# Designing a minibinder for nitrogen regulatory protein P-II

The target is nitrogen regulatory protein P-II from Sphingomonadales.

Target sequence: MVETVIRKRIEILVDTPLIPHIIDLLKKVDMSGWSVIHVDSGGGRDGEWSDDDFTGASAKSIILVIASEEKTNNLVDLIAPILDSHRLLLTVANVAVVRGHKF

Starting binder: SRKKEVSRMLLALLQRVLDNAENVEKLKEYIDEAKEFREKYKDELSDIEKNLLVQLVQHSEEAIRKLSFRPLKKFVVQAMRIVRGEIAQ

Modelled complex:
């Protein structure tokens, strides 16, 4: 039987130049690790966008973190003040992590 | 406020970089200006703006080294949007 542990999966959709700031916040709440995922294109109520060099201002990335509930809450508190002003999308889900004791 | 005035100064610097992004001598001048700006206004600049200034220097140096200016222009356009978000905050 393979062990699973319940943890939070955090996804943060951000403008790519904001990544260093978000990483600084991750370090402040002592996150053990993260991944950065480039986003090729997206869409919403204001239309569609792509990672087109001409429109450059639309390039976004997703930062993926697996963390405890406590560290997740601390991160959410740090990000909340800039959610609207910098158009971040922060989602949190409960996930079963296979062999997740180190998360 | 004083912090918003500094953010508007940063926006003006970014606009000048964009306007002269393919001019190597101007980029060298703006690299020095960005470093001095970050130090001079370190108490007024947000952590986001400080990170953008570091990235501005990095992208500008890369553009000069490679003579490839499109990545710098793309960064500057995004940085200007982010600074406008700091002003609106």

All structures and changes in binding described here are computed predictions, not measurements.

1. What does Ile48Tyr, in the binder's third helix, do to the starting design? It scores far below the start. Ile48 nestles against target Leu18, His21 and His86, whereas the tyrosine variant cannot be placed reliably on the target. The aromatic ring may fit this site poorly.

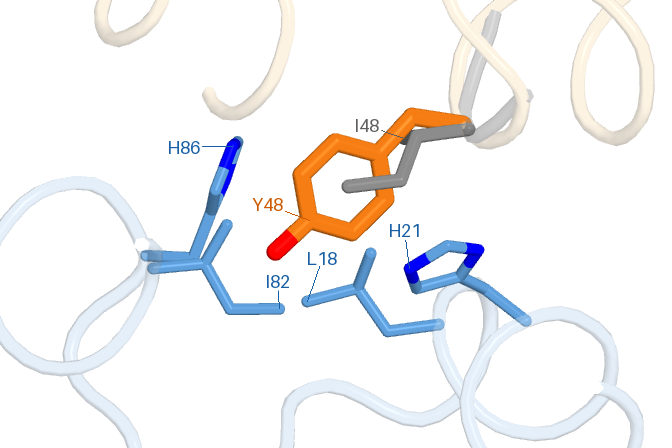
Ile48Tyr is overlaid on the earlier pose, with the old side chain gray, the new one orange, and target Leu18, His21, Ile82 and His86 blue. Each close-up shows one of several predicted models, with close polar atoms joined by dashes; the text follows the consensus of the predictions, so the two can differ.

2. How does the neighboring mutation Asp47Ser fare? It scores about level with the start, which remains the current lead. Aspartate only grazes target His21, while serine hydrogen-bonds to it, and binder Gln89 gains a hydrogen bond to target Ser85. These bonds may merely replace bonds to water.

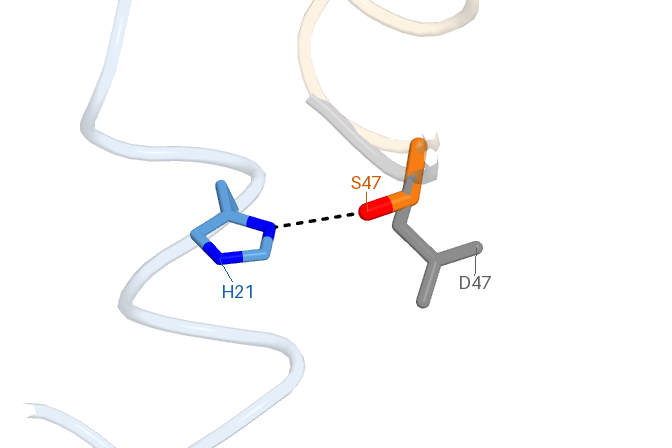
Asp47Ser is shown beside target His21.

3. What happens with Ile48His? The variant scores far below the current lead. No dependable binding arrangement replaces the one in which isoleucine meets target Leu18, His21 and His86. Like tyrosine, histidine is flat and partly polar, suggesting that the site prefers a branched hydrocarbon.

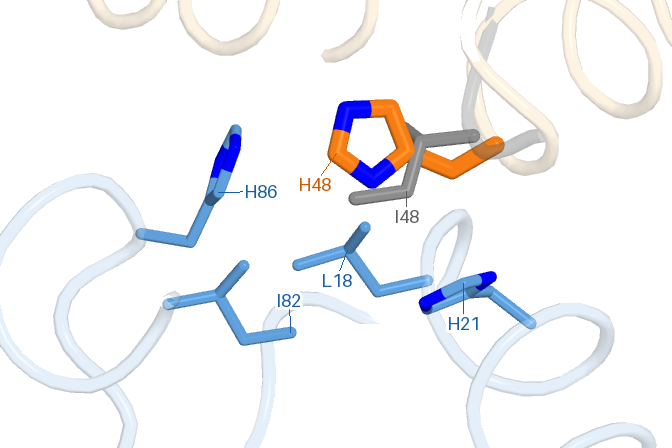
Ile48His is overlaid on the earlier pose near target Leu18, His21 and His86.

4. Does Gln89Ile, at the binder's C-terminus, make a difference? It scores about even with the current lead and is not kept. Both side chains rest against target Ser85, so this contact apparently does not need an amide.

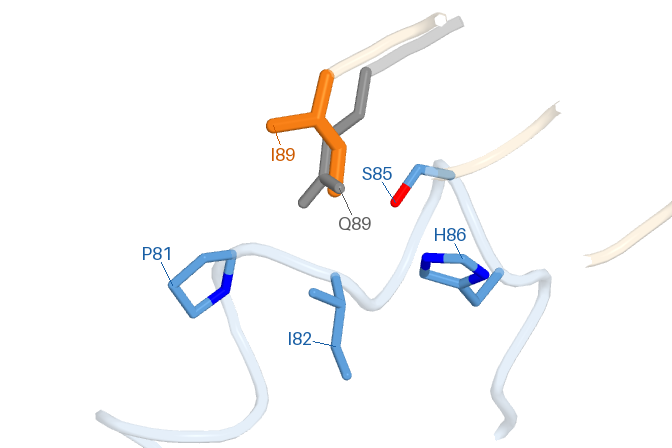
Gln89Ile appears with target Pro81, Ile82, Ser85 and His86.

5. Where does Ile82Gln, in the binder's fourth helix, leave the design? It scores far below the current lead. Isoleucine lies against target Pro17 and Leu18, while the glutamine variant's placement is uncertain. Covering this nonpolar patch with an amide would probably cost it bonds to water without offering new partners.

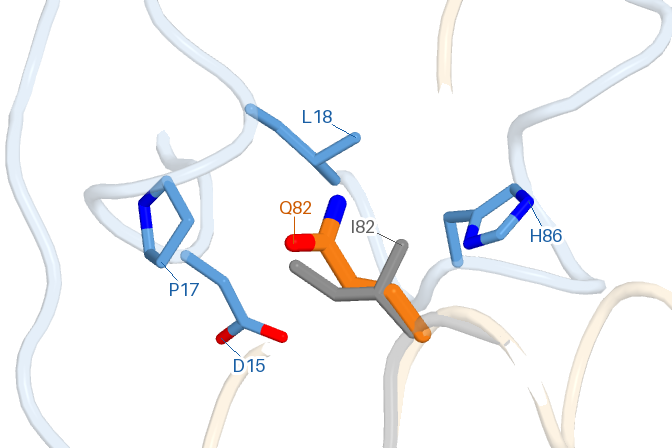
Ile82Gln is overlaid on the earlier pose near target Asp15, Pro17, Leu18 and His86.

6. What comes of Asn51His, in the third helix? It scores above the current lead and takes its place. Asparagine touches only target Pro20, but histidine also reaches target His21 and hydrogen-bonds to target Asp24. Binder Gln89 gains a hydrogen bond to target Ser85 as well. The ring plausibly supplies both packing surface and a well-placed donor.

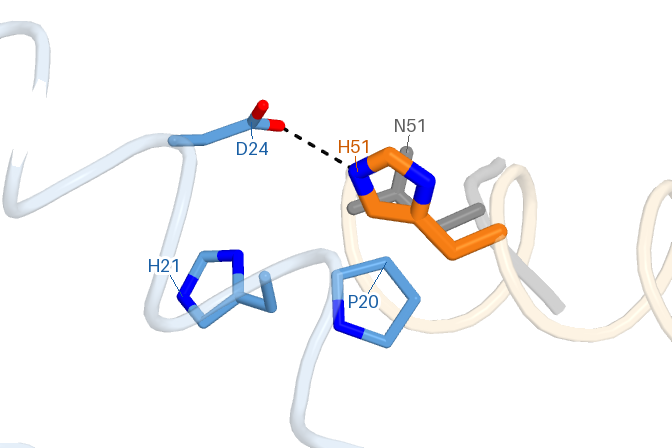
Asn51His is shown with target Pro20, His21 and Asp24.

7. How does Arg70Asn, in the fourth helix, compare? It scores roughly level, so the current lead stands. Arginine forms a salt bridge with target Asp52 and hydrogen-bonds to the backbone of target Asp52 and Asp53. Asparagine instead leans on target Phe54, perhaps an even exchange.

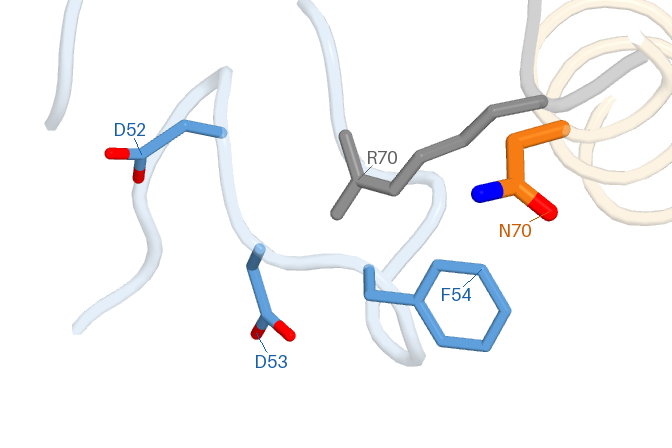
Arg70Asn appears beside target Asp52, Asp53 and Phe54.

8. What is the effect of Ile87Leu, near the end of the fourth helix? The variant scores above the current lead, and Leu87 is carried forward with His51. Neither isoleucine nor leucine touches the target consistently. Elsewhere, binder Arg70 loses its hydrogen bond to the backbone of target Asp52, and binder Arg81 stops packing against target Arg87. The contacts do not explain the gain.

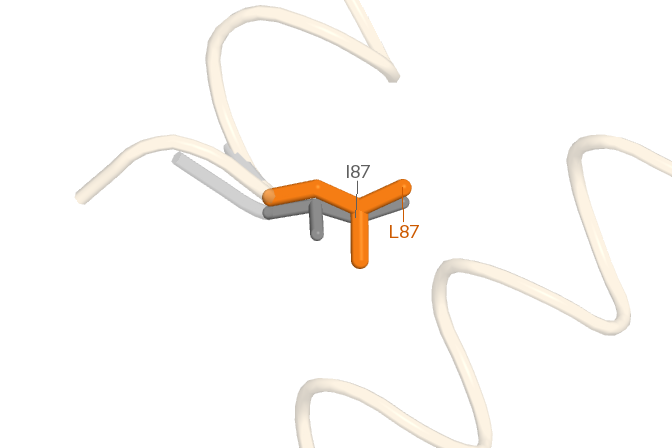
Ile87Leu is shown with no target residue close enough to draw.

9. How does the design respond to His51Gln? It scores far below the current lead. Glutamine retains the packing against target Pro20 and His21 and the hydrogen bond to target Asp24, even adding one to the backbone of that His21. These contacts leave the drop unexplained, although histidine's rigid ring may matter.

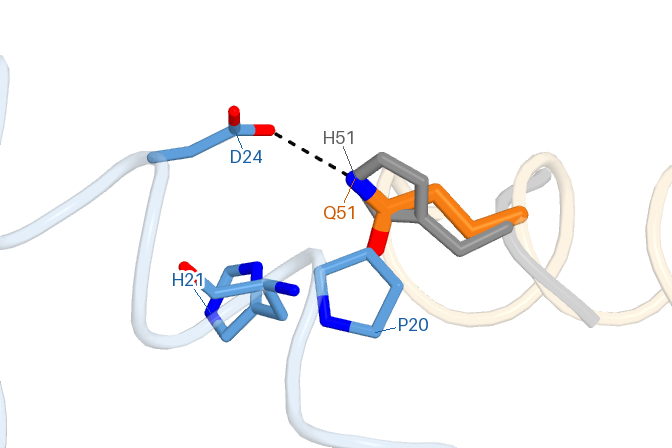
His51Gln is drawn with target Pro20, His21 and Asp24.

10. What about His51Asn, which restores the starting residue? The reversion scores below the current lead. Asparagine keeps target Pro20 but gives up His21 and Asp24, and binder Gln55 no longer packs against target Pro17. A salt bridge gained between binder Lys74 and target Asp51 apparently cannot compensate.

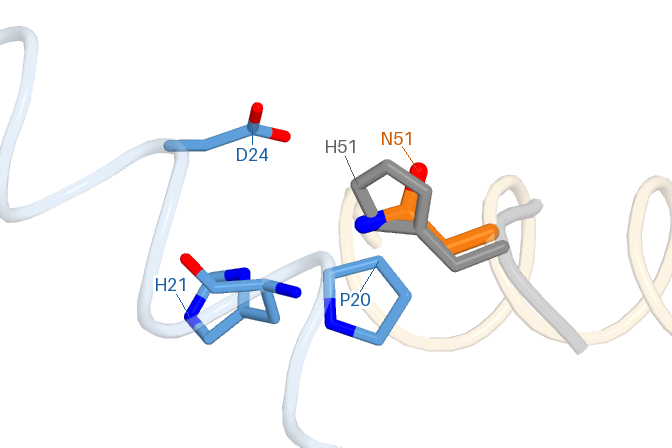
His51Asn is shown near target Pro20, His21 and Asp24.

11. Where does His51Ser stand? It too scores below the current lead. Serine just brushes target Pro20 and seems too short to reach target His21 or Asp24. Reach cannot be the whole story, however, since glutamine reaches both and fares worse.

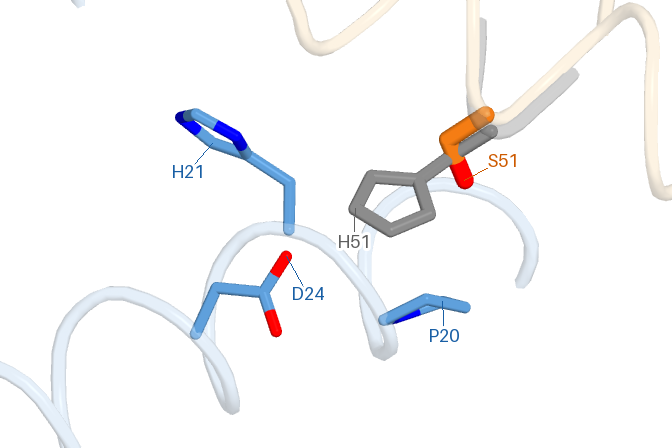
His51Ser appears with target Pro20, His21 and Asp24.

12. What follows from Glu86Leu, in the fourth helix? The design scores below the current lead. Glutamate both lies against target His86 and hydrogen-bonds to it. Leucine preserves only the packing, which suggests that the polar bond contributes.

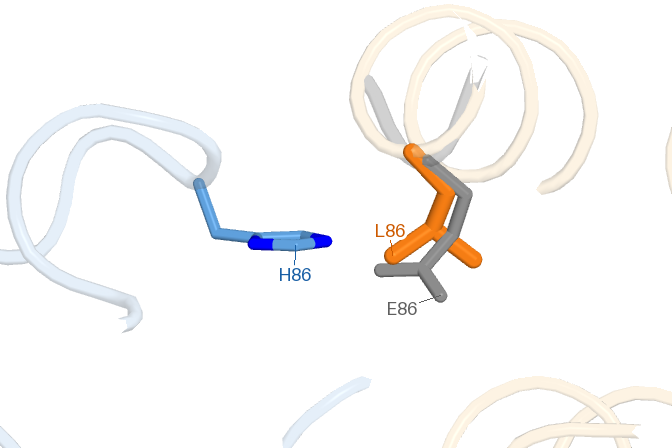
Glu86Leu is shown beside target His86.

13. How does Ile48Gln turn out? It scores far below the current lead. Isoleucine's fit against target Leu18, His21 and His86 gives way to a complex that cannot be modelled with confidence. Glutamine has no ring, so added polarity or lost shape is a likelier common cause at this position than bulk alone.

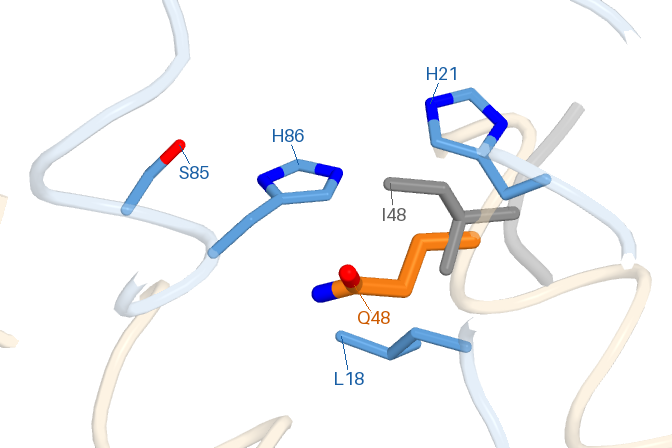
Ile48Gln is drawn among target Leu18, His21, Ser85 and His86.

14. What does Gly85Arg do in the fourth helix? It scores above the current lead and is kept alongside His51 and Leu87. Glycine scarcely meets target Ser85 and His86, whereas arginine lies along that histidine and forms a salt bridge with target Asp15. Binder Gln55 also gains contact with target Pro20. These additions seem to outweigh any repulsion from nearby target Arg87.

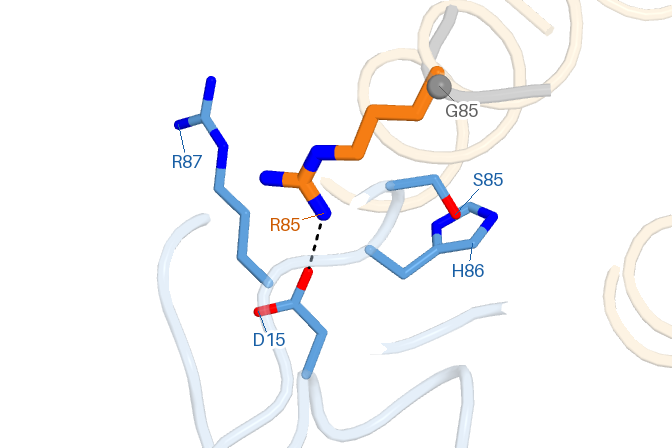
Gly85Arg is shown with target Asp15, Ser85, His86 and Arg87.

15. How does Lys73His, earlier in the same helix, fare? The variant scores far below the current lead. Lysine rests against target Phe54, but with histidine no trustworthy pose emerges. A short, rigid ring may be unable to follow that surface as lysine's flexible chain does.

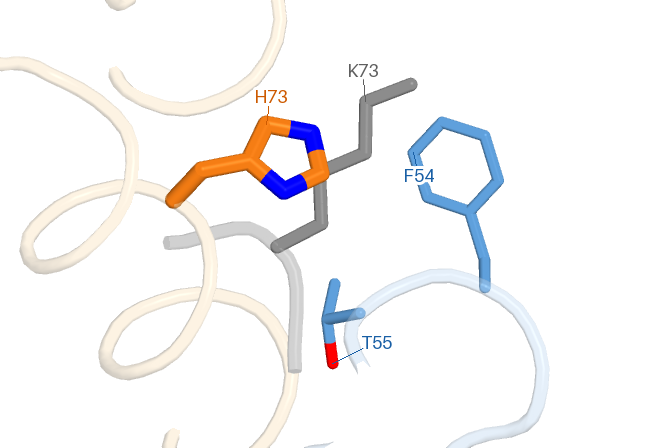
Lys73His appears next to target Phe54 and Thr55.

16. What happens when Glu86Asp shortens the binder's side chain by one carbon? It scores far below the current lead. Aspartate trades the hydrogen bond and packing with target His86 for a salt bridge with target Arg87. Binder Gln55, Lys73 and Arg85 also lose their packing against target Pro17, Phe54 and His86, respectively. Such scattered losses suggest that the whole binder shifts, which could explain why aspartate costs so much.

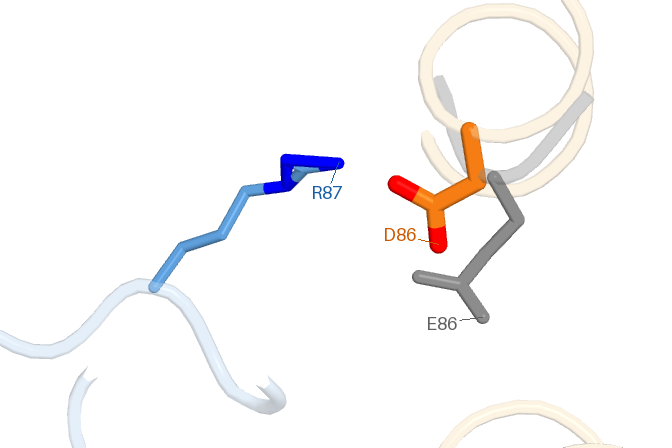
Glu86Asp is shown near target Arg87, with the old binder overlaid on the new pose.

17. Does the charge reversal Glu29Lys, in the second helix, matter? It scores about the same as the current lead and is not adopted. Neither residue makes lasting contact with the target, which probably explains the indifference.

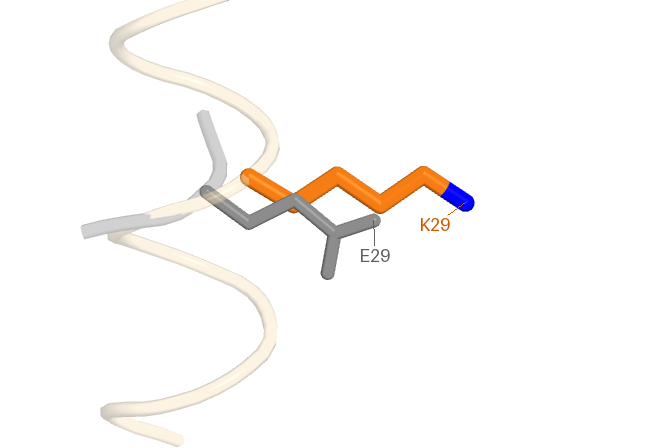
Glu29Lys is shown with no target residue within drawing range.

18. How does Ile48Tyr fare now that the binder carries His51, Arg85 and Leu87? Again it scores far below the current lead. Isoleucine still sits against target Leu18, His21 and His86, and the tyrosine variant still lacks a reliable placement. Gains elsewhere do not appear to loosen this site's requirements.

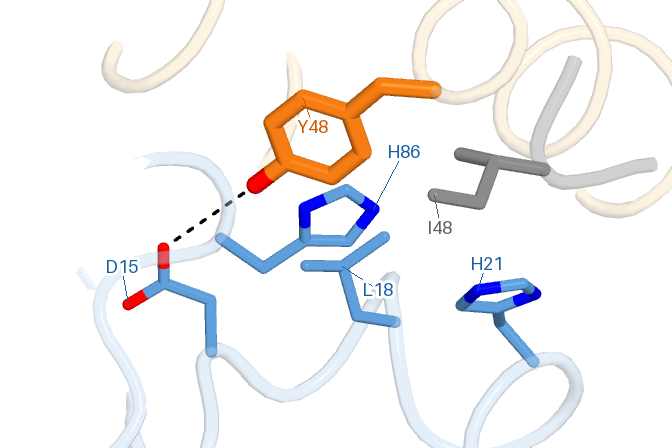
Ile48Tyr is drawn with target Asp15, Leu18, His21 and His86.

The best design combines Asn51His, Gly85Arg and Ile87Leu. It scores far above the start, and its interface is predicted with confidence.

Final binder: SRKKEVSRMLLALLQRVLDNAENVEKLKEYIDEAKEFREKYKDELSDIEKHLLVQLVQHSEEAIRKLSFRPLKKFVVQAMRIVRRELAQ

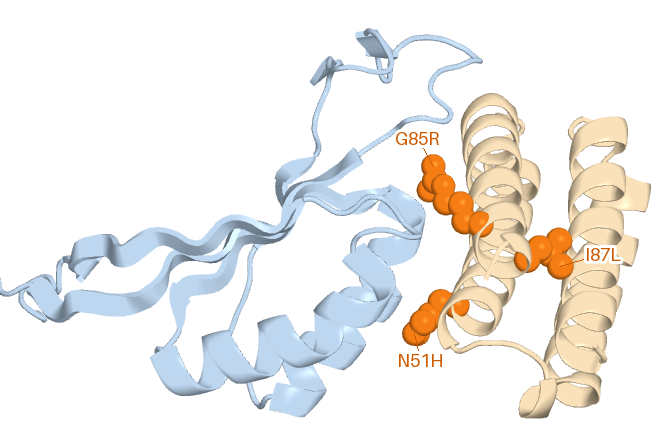
The final complex shows the target in pale blue and the binder in pale orange, with the side chains changed by Asn51His, Gly85Arg and Ile87Leu as orange spheres.

The predictions favor a binder that covers the target's Pro17 and Leu18 region with nonpolar side chains, especially isoleucines at binder positions 48 and 82. Binder Gln55, Phe75 and Gln78 also touch target Pro17, though no trial tests them.

Around this core, they favor binder His51 against target Pro20, His21 and Asp24, binder Arg85 reaching target Asp15, binder Glu86 bonding to target His86, and binder Lys73 lying on target Phe54. Leucine is preferred to isoleucine at binder position 87 for reasons the contacts do not reveal. Binder positions 29, 47, 70 and 89 tolerate the mutations tried.

The changes to avoid in the binder are polar or aromatic residues at 48, glutamine at 82, histidine at 73, leucine or aspartate at 86, and glutamine, asparagine or serine at 51. A new hydrogen bond or salt bridge does not by itself improve predicted binding, and side-chain shape and length appear to matter as much as charge.